Designing a minibinder against a YfiR family protein from Vibrio

A glycine, the one residue with no side chain, sits in a helix of the binding site on this YfiR family protein from Vibrio. The binder is a 63-residue miniprotein with three helices. None of these binders has been made or assayed, so every structure and outcome is a prediction.

Target sequence: MSNLSKLLTLFLTLLAYFSPVYSYAGEREFALKAGFLYNFARYSTGEWFDENVDDQYVICSLDPDFVEVAGNTLKKQIVKSRPIKTRQITAPESGCHTLFVTKAVSNNFINSTEFKNSMIVGQQSSFIADGGHISFFLAGGKIRFEVSPENLSNAGIKLSSKVLRLGRIVDGSKTP

Starting binder: DEEEPSEEELDEMMREMFADMAKQFVKNYPELGEELGMSEEELEEMYLDYMFGLSSESEEEEE

Folding the sequences together gives this model.
């Protein structure tokens, strides 16, 4: 049995983890966004997460497709000295360190008291004006993000200047 | 332009931000390098190419 045959088998196994049969535009975009969520947490400090109390870093979303992709992408990754858990939610709930909103929701949802100490990330226009902290957008087919340090600070979160310089800084109270 | 990175610089800085994830991936799947005949650095680049390379507006347009 040749090493080439073993190599092909492992390549096919690797392809299953990054499978081409998935719609790559949507799933790869979610995988990249999951990686951004990882890094937003890694480069943040503050009260929203406490390693002395929290056993896991919990990423919540209403979107089951995102939860599945993020779970695969962040498998075995460690952030803030804790494993990462991805969780699908159907209503506001406490215990989410990051909430990722993929589709439009009411302002009452993201402004629920259950999320007062969560990092709130979305991808809709006006998301930060509506109370969100970070919002993805596309520029030239590439994923970029806006960030409100003020909205983050109101949730007890400080994002490192190393990451802030990569995004577009916006005022949470500024009209569009 | 001295204060803002170019689009290319921004892409590279974002890719660098993901370097820790790429290193963790390689550590979490230690048999891949031997089975694929790839160094750890090559595997890290493959990971980053997967994550970022399919945002590949230039590749789609150049093809």
């Amino acid at each position: 049995m040749s090493n080439l045959s073993k190599l092909l088998t492992l390549f096919l196994t690797l392809l299953a983890y990054f499978s081409p049969v998935y719609s790559y535009a949507g799933e790869r975009e979610f995988a990249l966004k999951a990686g951004f969520l990882y890094n937003f947490a890694r480069y943040s400090t503050g009260e929203w997460f406490d390693e002395n109390v929290d056993d896991q870093y919990v990423i919540c979303s209403l979107d089951p497709d995102f939860v599945e992709v993020a779970g695969n992408t962040l498998k075995k990754q460690i952030v803030k000295s804790r494993p990462i858990k991805t969780r699908q939610i159907t209503a506001p709930e406490s215990g989410c360190h990051t909430l990722f909103v993929t589709k439009a929701v009411s302002n009452n949802f993201i402004n629920s008291t259950e999320f007062k100490n969560s990092m709130i990330v979305g991808q809709q226009s006006s998301f930060i004006a509506d109370g969100g902290h970070i919002s993805f957008f596309l520029a030239g087919g590439k994923i970029r993000f806006e960030v409100s340090p003020e909205n983050l600070s109101n949730a007890g979160i400080k994002l490192s200047s190393k990451v802030l310089r990569l995004g577009r800084i916006v005022d949470g109270s500024k009209t569009p | 332009d001295e204060e803002e990175p170019s689009e290319e610089e921004l892409d590279e800085m974002m890719r660098e931000m993901f370097a820790d994830m790429a290193k963790q991936f390689v550590k979490n799947y230690p048999e891949l390098g031997e089975e694929l005949g790839m160094s750890e650095e090559e595997l890290e680049e493959m990971y980053l190419d997967y994550m970022f390379g399919l945002s590949s507006e230039s590749e789609e347009e150049e093809e």

Each trial alters the best design so far, initially the starting binder, and is compared with it. Substitutions always belong to the binder, and they carry forward only where stated.

1. What happens with Met17Gln in helix 1 and Met46Phe in helix 3? Predicted affinity falls sharply, and no reliable binding arrangement emerges. Binder Met17 originally rests against target Phe36, Asn39, Val163 and Leu166, while Met46 has no steady partner. A polar amide probably suits that largely oily patch poorly, though the new ring at 46 may share the blame.

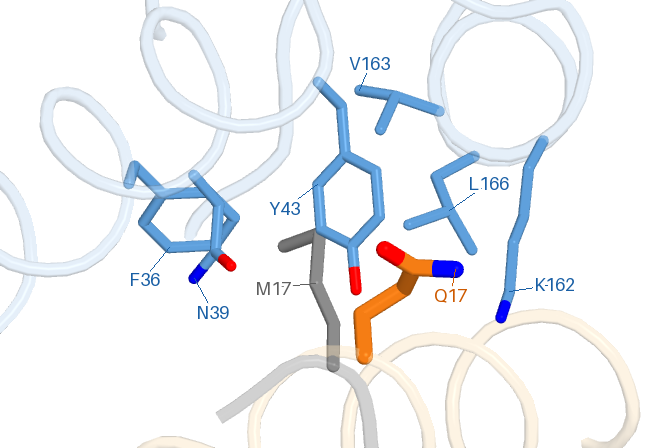
Met17Gln beside target Phe36, Asn39, Val163 and Leu166, with the old side chain gray, the new one orange and target residues blue. Dashes in these pictures mark polar contacts in a single prediction; the text goes by what most predictions agree on, which may be fewer bonds.

2. How does the binder take Glu7Gln, Phe18Gly, Tyr50Glu and Glu57Phe? The variant is far inferior by the score and cannot be placed with confidence. Before the change, binder Glu7 forms a salt bridge with target Arg144, Phe18 lies on target Leu32, Gly35 and Phe36, and Tyr50 leans on target Arg28. Glu57 makes no lasting contact. Removing a charge and two interface rings could each be costly, and glycine also tends to weaken a helix.

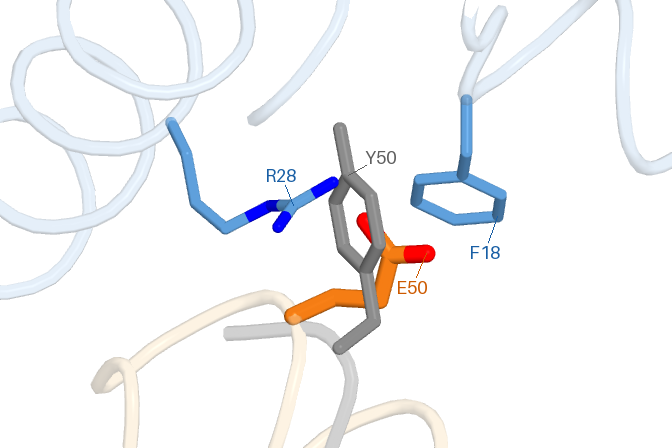
Tyr50Glu near target Phe18 and Arg28, with the variant laid onto the earlier design's pose.

3. What comes of Asp1Asn, Met51Leu, Glu59Leu and Glu62Ala? Predicted affinity rises, and all four enter the best design so far. In helix 3, Met51 touches only target Ala31, whereas Leu51 also reaches target Leu32 and makes a backbone hydrogen bond to target Arg28. In the tail, Leu59 finds target Ala25, while positions 1 and 62 stay free. Better nonpolar packing is a plausible cause, but three negative charges also disappear.

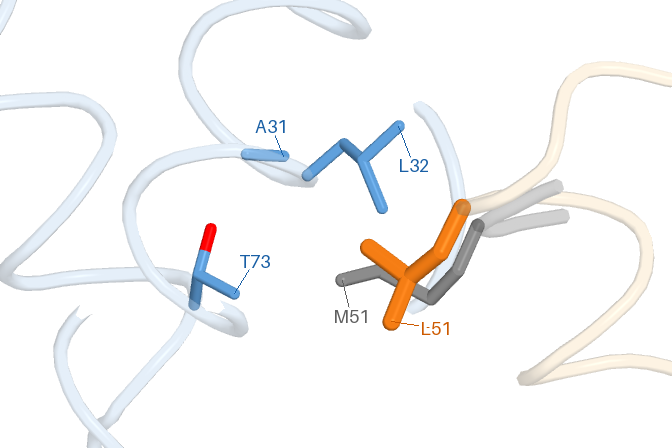
Met51Leu with target Ala31, Leu32 and Thr73.

4. What do Phe18Ser in helix 1 and Leu36Arg in helix 2 do? Predicted affinity drops steeply, leaving no dependable model of the complex. Serine is too small and polar to replace the binder's ring over target Leu32, Gly35 and Phe36, which is the likelier explanation. Binder Leu36 has no steady target contact at this stage, although arginine there could disturb the fold.

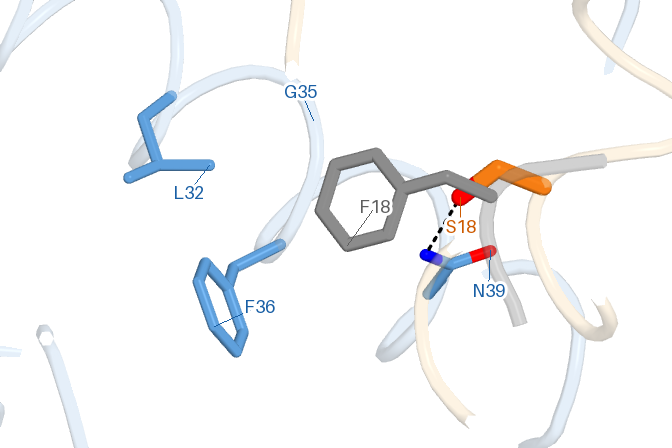
Phe18Ser with target Leu32, Gly35, Phe36 and Asn39.

5. Where do Leu32Val in helix 2 and Phe52Met in helix 3 leave the design? It is inferior by the score. Binder Phe52 packs against target Leu32, and methionine loses that contact, while binder position 32 has no steady partner either way. The binder shifts, and its Asp11 and Met14 stop packing on target Lys142 and Phe145, respectively. The ring may help seat the binder, or valine may fit its helix less well.

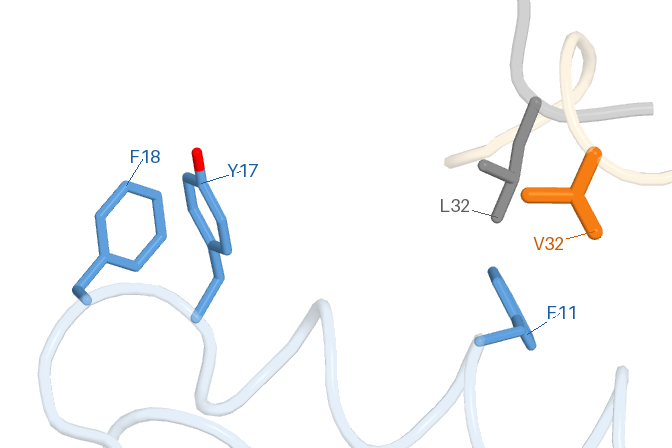
Leu32Val with target Phe11, Tyr17 and Phe18.

6. What follows from Phe18Leu, Phe25Leu, Leu51Phe and Gly53Lys? The result is far inferior by the score, with no trustworthy placement on the target. Binder Phe25 and Gly53 only graze target Gln77 and Arg28 beforehand, but Phe18 and Leu51 both press on the target helix around Leu32. Both positions stay hydrophobic, so shape may matter, with leucine too small at 18 or phenylalanine too bulky at 51.

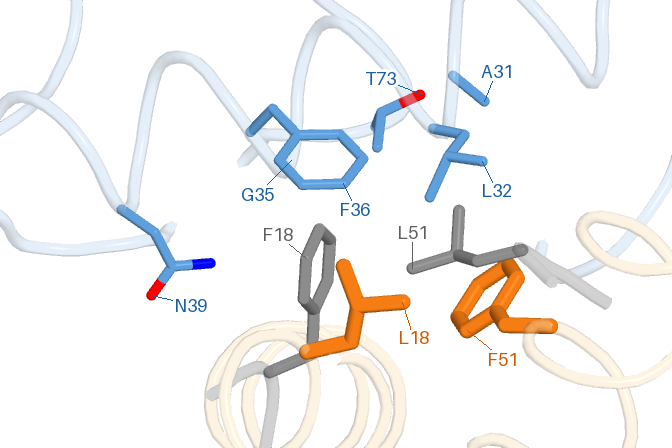
Leu51Phe and Phe18Leu near target Ala31, Leu32, Gly35 and Phe36, with the variant laid onto the earlier design's pose.

7. Do Glu2Ala and Leu59Phe, near the two ends of the chain, matter? Predicted affinity is about the same. Position 2 stays off the target, Phe59 loses the contact that leucine makes with target Ala25, and the binder moves. That tail contact therefore seems to contribute little.

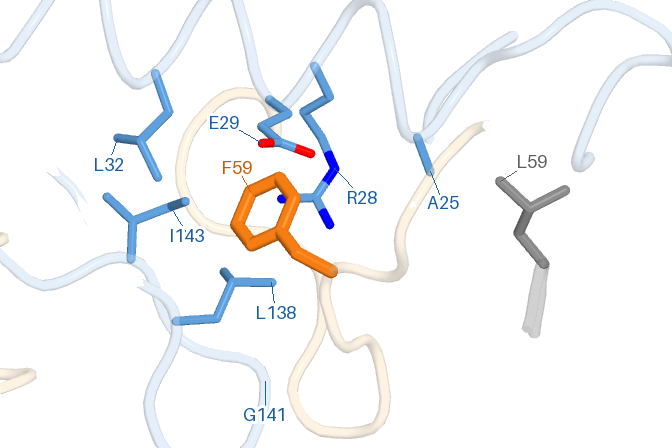
Leu59Phe near target Ala25, Arg28, Glu29 and Leu32, with the old binder laid onto the new pose.

8. How do Leu48Val, Leu51Met, Ser56Glu and Leu59Glu fare? Predicted affinity falls. Met51 touches target Thr73 but gives up leucine's contacts with target Arg28, Ala31 and Leu32, and binder Tyr50 also leaves target Arg28. Glu56 loses serine's glancing contact with that arginine, Glu59 leaves target Ala25, and position 48 remains unengaged. This fits a preference for leucine at 51, without separating it from the added negative charge.

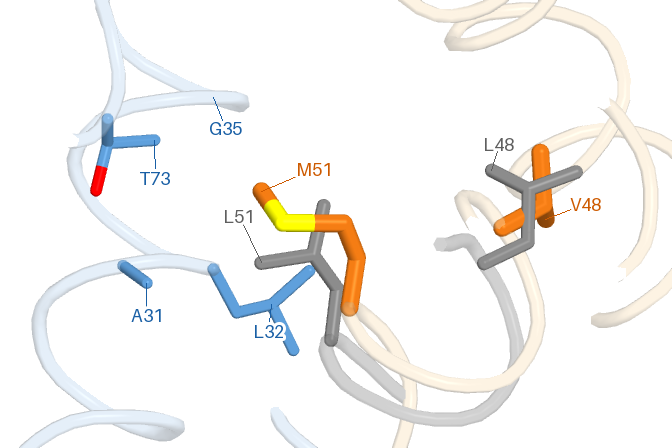
Leu51Met and Leu48Val with target Ala31, Leu32, Gly35 and Thr73.

9. What is the effect of Met21Phe in helix 1 and Tyr29His in the loop after it? The pair is superior by the score, and both join the best design so far. Phe21 keeps methionine's packing on target Gly35 and Tyr38 and its backbone hydrogen bond to target Gln77, then adds packing on target Thr73, Leu74 and Gln77. A broad ring plausibly fills the room left by the glycine. His29 trades tyrosine's contact with target Lys76 for packing on Lys75 and a hydrogen bond to the backbone of Asn72.

As the binder shifts, its Phe25 meets target Thr73, its Asn28 bonds to the target Lys75 backbone, and its Glu31 reaches target Tyr17. Binder Gln24 loses a hydrogen bond to target Gln77. Either substitution could drive the gain.

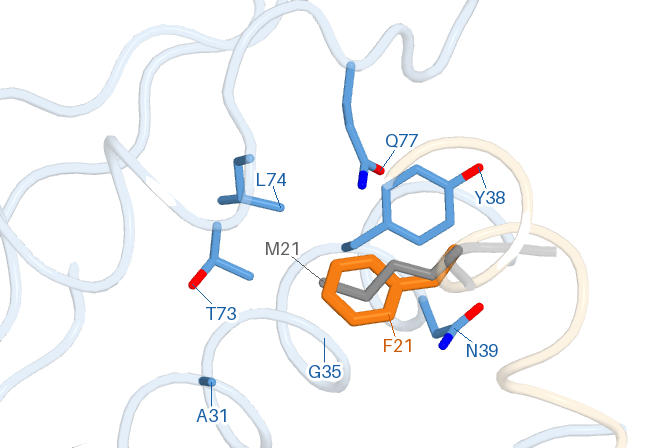
Met21Phe with target Gly35, Tyr38, Thr73, Leu74 and Gln77.

10. What about Met46Phe and Leu51Tyr, both in helix 3? Predicted affinity falls a long way. Binder Met46 now lies on target Lys6 and Leu7, and phenylalanine holds neither. Tyr51 packs on target Arg28 and Leu32 but loses Ala31 and the backbone hydrogen bond. Binder Glu31, Asp49 and Tyr50 also part from target Tyr17, Leu7 and Phe11, respectively, suggesting that the bulky rings unseat this side of the binder.

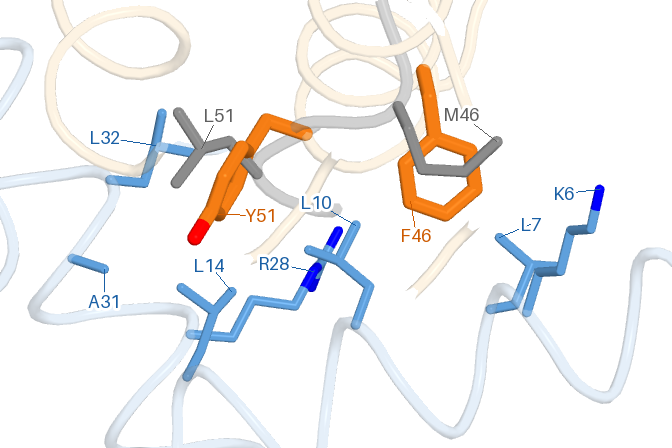
Leu51Tyr and Met46Phe with target Lys6, Leu7, Arg28, Ala31 and Leu32.

11. How does the design respond to Phe18Asn, Glu31Met, Tyr47Asp and Asp49Asn? It is far inferior by the score, and its position on the target becomes uncertain. Beforehand, binder Glu31 touches target Tyr17, Asp49 touches target Leu7, and Tyr47 brushes target Leu10, Leu14, Ala31 and Thr73. Replacing the rings at 18 and 47 with short polar groups probably leaves nonpolar surface poorly covered.

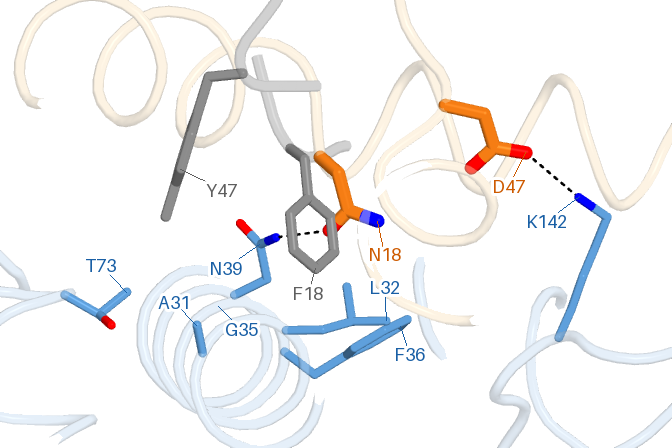
Phe18Asn and Tyr47Asp with target Ala31, Leu32, Gly35, Phe36 and Thr73.

12. What do Met13Glu in helix 1 and Leu54Gly just past helix 3 bring? Predicted affinity holds roughly steady. Glu13 swaps methionine's packing on target Arg165 for a salt bridge and still touches target Leu166. Gly54 loses leucine's contact with target Leu7. The ion pair may simply compensate for the packing it replaces.

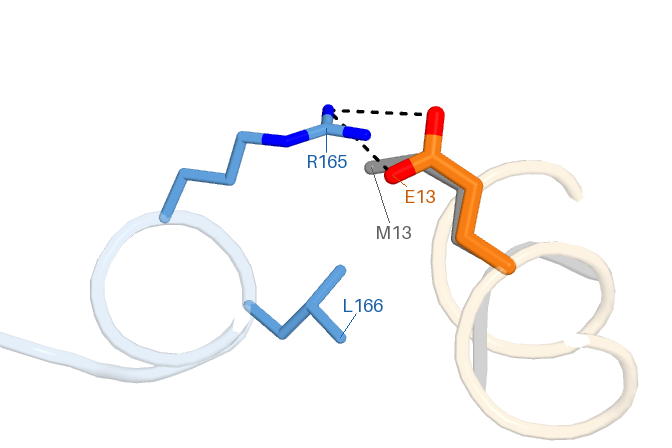
Met13Glu with target Arg165 and Leu166.

13. What results from Leu10Ala, Phe18Tyr, Glu31Gln and Asp49Ser? Predicted affinity declines greatly. Ala10 hardly reaches target Arg144 and Leu166, where leucine packs, and positions 31 and 49 let go of target Tyr17 and Leu7. Tyr18 keeps the ring's contacts and adds a hydrogen bond to the target Leu32 backbone. Binder Met14 and Met17 lose target Phe145 and Val163, and Leu51 loses its backbone bond, although Leu59 gains target Glu29 and Ile143. The hydroxyl may wedge the surfaces apart, but the shortened side chain at 10 is also a candidate.

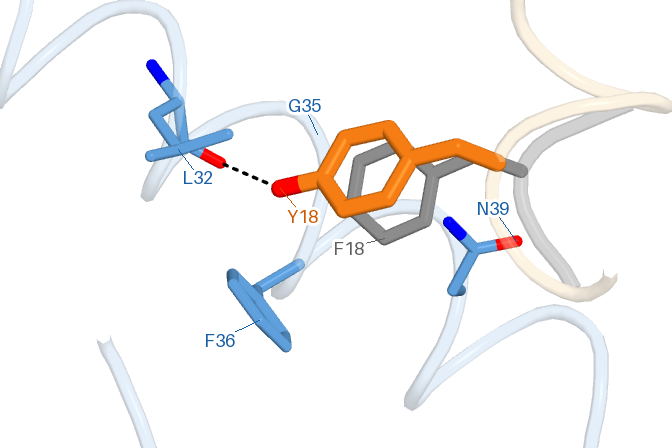
Phe18Tyr with target Leu32, Gly35, Phe36 and Asn39.

14. How do Met14Tyr in helix 1 and Ser58Glu in the tail compare? The variant is about level by the score. Tyr14 retains methionine's contacts with target Phe36, Phe145 and Leu166, adds Arg144 and donates a hydrogen bond to the Leu166 backbone. Binder Asn28 gains a backbone bond to target Lys75, and position 58 stays free. The contacts do not explain why these additions bring no gain.

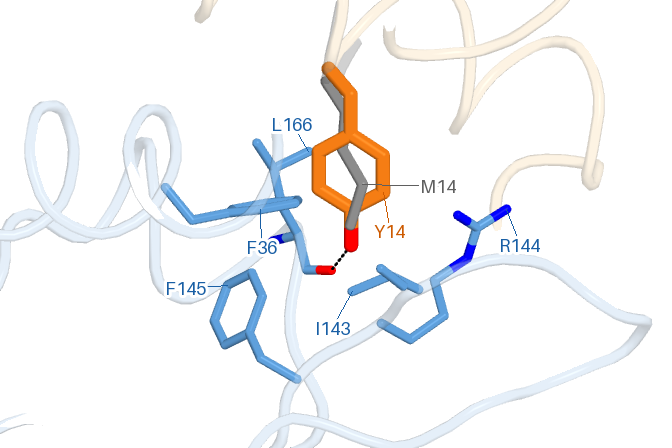
Met14Tyr with target Phe36, Arg144, Phe145 and Leu166.

15. What happens when Met13Glu and Met14Tyr are combined? Predicted affinity is essentially unchanged. The salt bridge to target Arg165 and the tyrosine's extra contacts both reappear, while binder Asn28 loses its hydrogen bond to the target Lys76 backbone. Both positions appear to tolerate these alternatives without profiting from them.

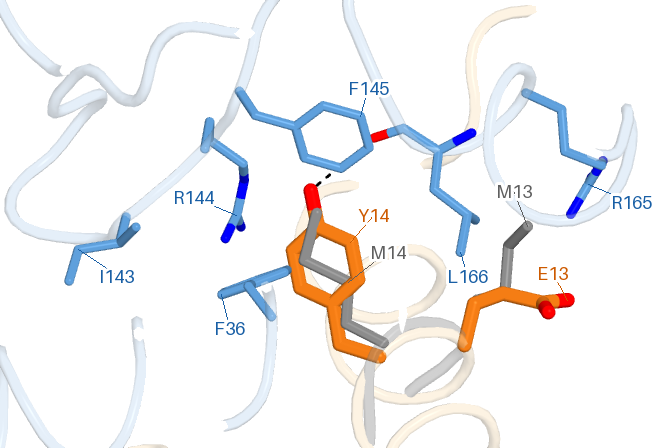
Met14Tyr and Met13Glu with target Phe36, Arg144, Phe145, Arg165 and Leu166.

16. What do Met13Glu, Phe21Met, Leu51Met and Ala62Glu do together? The design is inferior by the score. Glu13 again pairs with target Arg165 and position 62 is free, but Met21 loses the ring's packing on target Thr73, Leu74 and Gln77, and Met51 keeps only target Ala31. The binder shifts, regaining the hydrogen bond from its Gln24 to target Gln77, while its Phe25, Asn28 and His29 lose contacts along target Asn72 to Lys75. Since Met13Glu looks neutral, the changes at 21 and 51 are the likeliest causes.

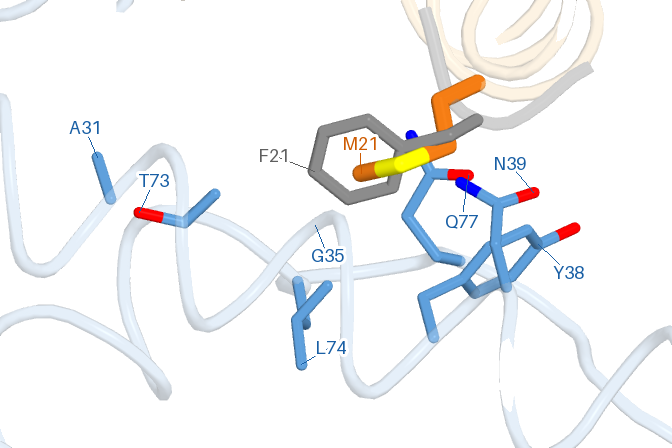
Phe21Met with target Gly35, Tyr38, Thr73, Leu74 and Gln77.

17. How do Phe18Gln and Gln24Leu, both in helix 1, turn out? Predicted affinity falls heavily. Gln18 hydrogen-bonds to target Asn39 and the Leu32 backbone but no longer packs on target Phe36. Leu24 still touches target Gln77, yet cannot make glutamine's hydrogen bonds to target Tyr38 and the Ile78 backbone. Binder Met14 and Met17 rearrange their contacts, and Asp20 and Phe21 lose hydrogen bonds to target Tyr38 and Gln77. Each position seems to receive the chemistry that suits the other.

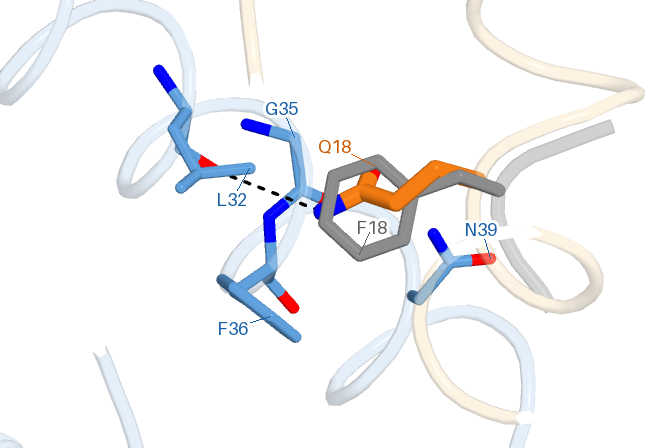
Phe18Gln with target Leu32, Gly35, Phe36 and Asn39.

18. What is the outcome of Gln24His, Glu31Asp, Glu35Arg and Tyr47Ala? The variant is far inferior by the score. His24 only skims target Tyr38 and Gln77, without glutamine's hydrogen bonds. In helix 2, Asp31 loses the packing on target Tyr17 and Arg35 loses the hydrogen bond to it, while Ala47 drops tyrosine's light contacts. The binder moves and loses contacts with target Asn72, Thr73 and Lys75. These polar interactions probably depend on side-chain length and geometry.

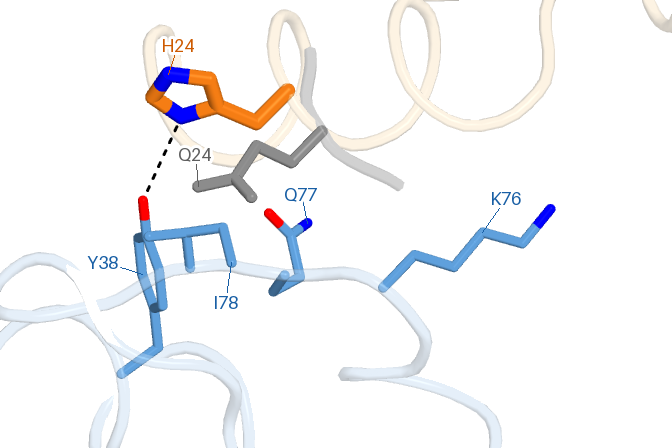
Gln24His with target Tyr38, Lys76, Gln77 and Ile78.

19. What do Glu7Gln, Asn28Gln, Leu32Lys and Leu36Met produce? Predicted affinity drops markedly. Gln7 gains hydrogen bonds to target Arg144, which glutamate only grazes in this design. The longer Gln28 still touches target Lys76 but loses asparagine's bonds to the Lys75 and Lys76 backbone. In helix 2, Lys32 keeps target Tyr17 but loses Thr13 and Leu14, and Met36 leaves target Thr9 and Leu10. The binder shifts, loosening contacts at its positions 21, 25 and 29. Both the longer amide and a charge beside a nonpolar surface could be responsible.

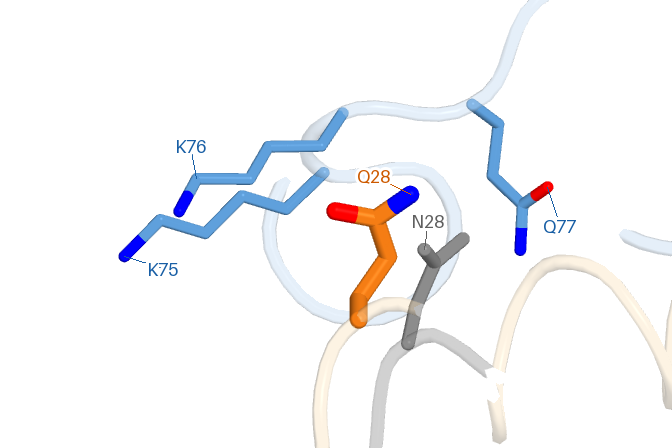
Asn28Gln with target Lys75, Lys76 and Gln77.

The best design overall is the one from trial 9, carrying Asp1Asn, Met21Phe, Tyr29His, Met51Leu, Glu59Leu and Glu62Ala. It is far superior to the start by the score, and its interface is predicted with confidence.

Final binder: NEEEPSEEELDEMMREMFADFAKQFVKNHPELGEELGMSEEELEEMYLDYLFGLSSESLEEAE

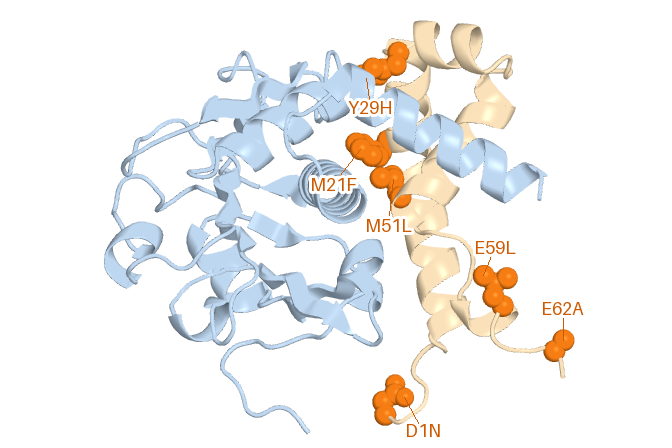
The whole final complex, with the target pale blue, the binder pale orange and side chains that differ from the start as orange spheres.

What does this target want from a binder? Every trial combines substitutions, so single-position preferences are inferences. The predictions favor a hydrophobic face on helix 1, with Leu10, Met14 and Met17 around target Leu166, and Phe18 and Phe21 over target Gly35 and its neighbors. Every variant that replaces Phe18 fares far worse, even with leucine or tyrosine. Glutamate at 13 and tyrosine at 14 are tolerated.

Around that core, the predictions favor well-placed polar groups: binder Asp11 by target Lys142 and Arg144, Asp20 and Gln24 at target Tyr38, and Asn28 and His29 along the target backbone from Asn72 to Lys76. They also favor binder Leu32, Leu36 and Met46 against the target's first helix, Glu31 and Glu35 at target Tyr17, and Tyr50, Leu51 and Phe52 near target Arg28 to Leu32. The changes to avoid, by these predictions, are small or polar residues at 18, a polar residue at 17, rings at 46 and 51, and altered amides at 24 and 28.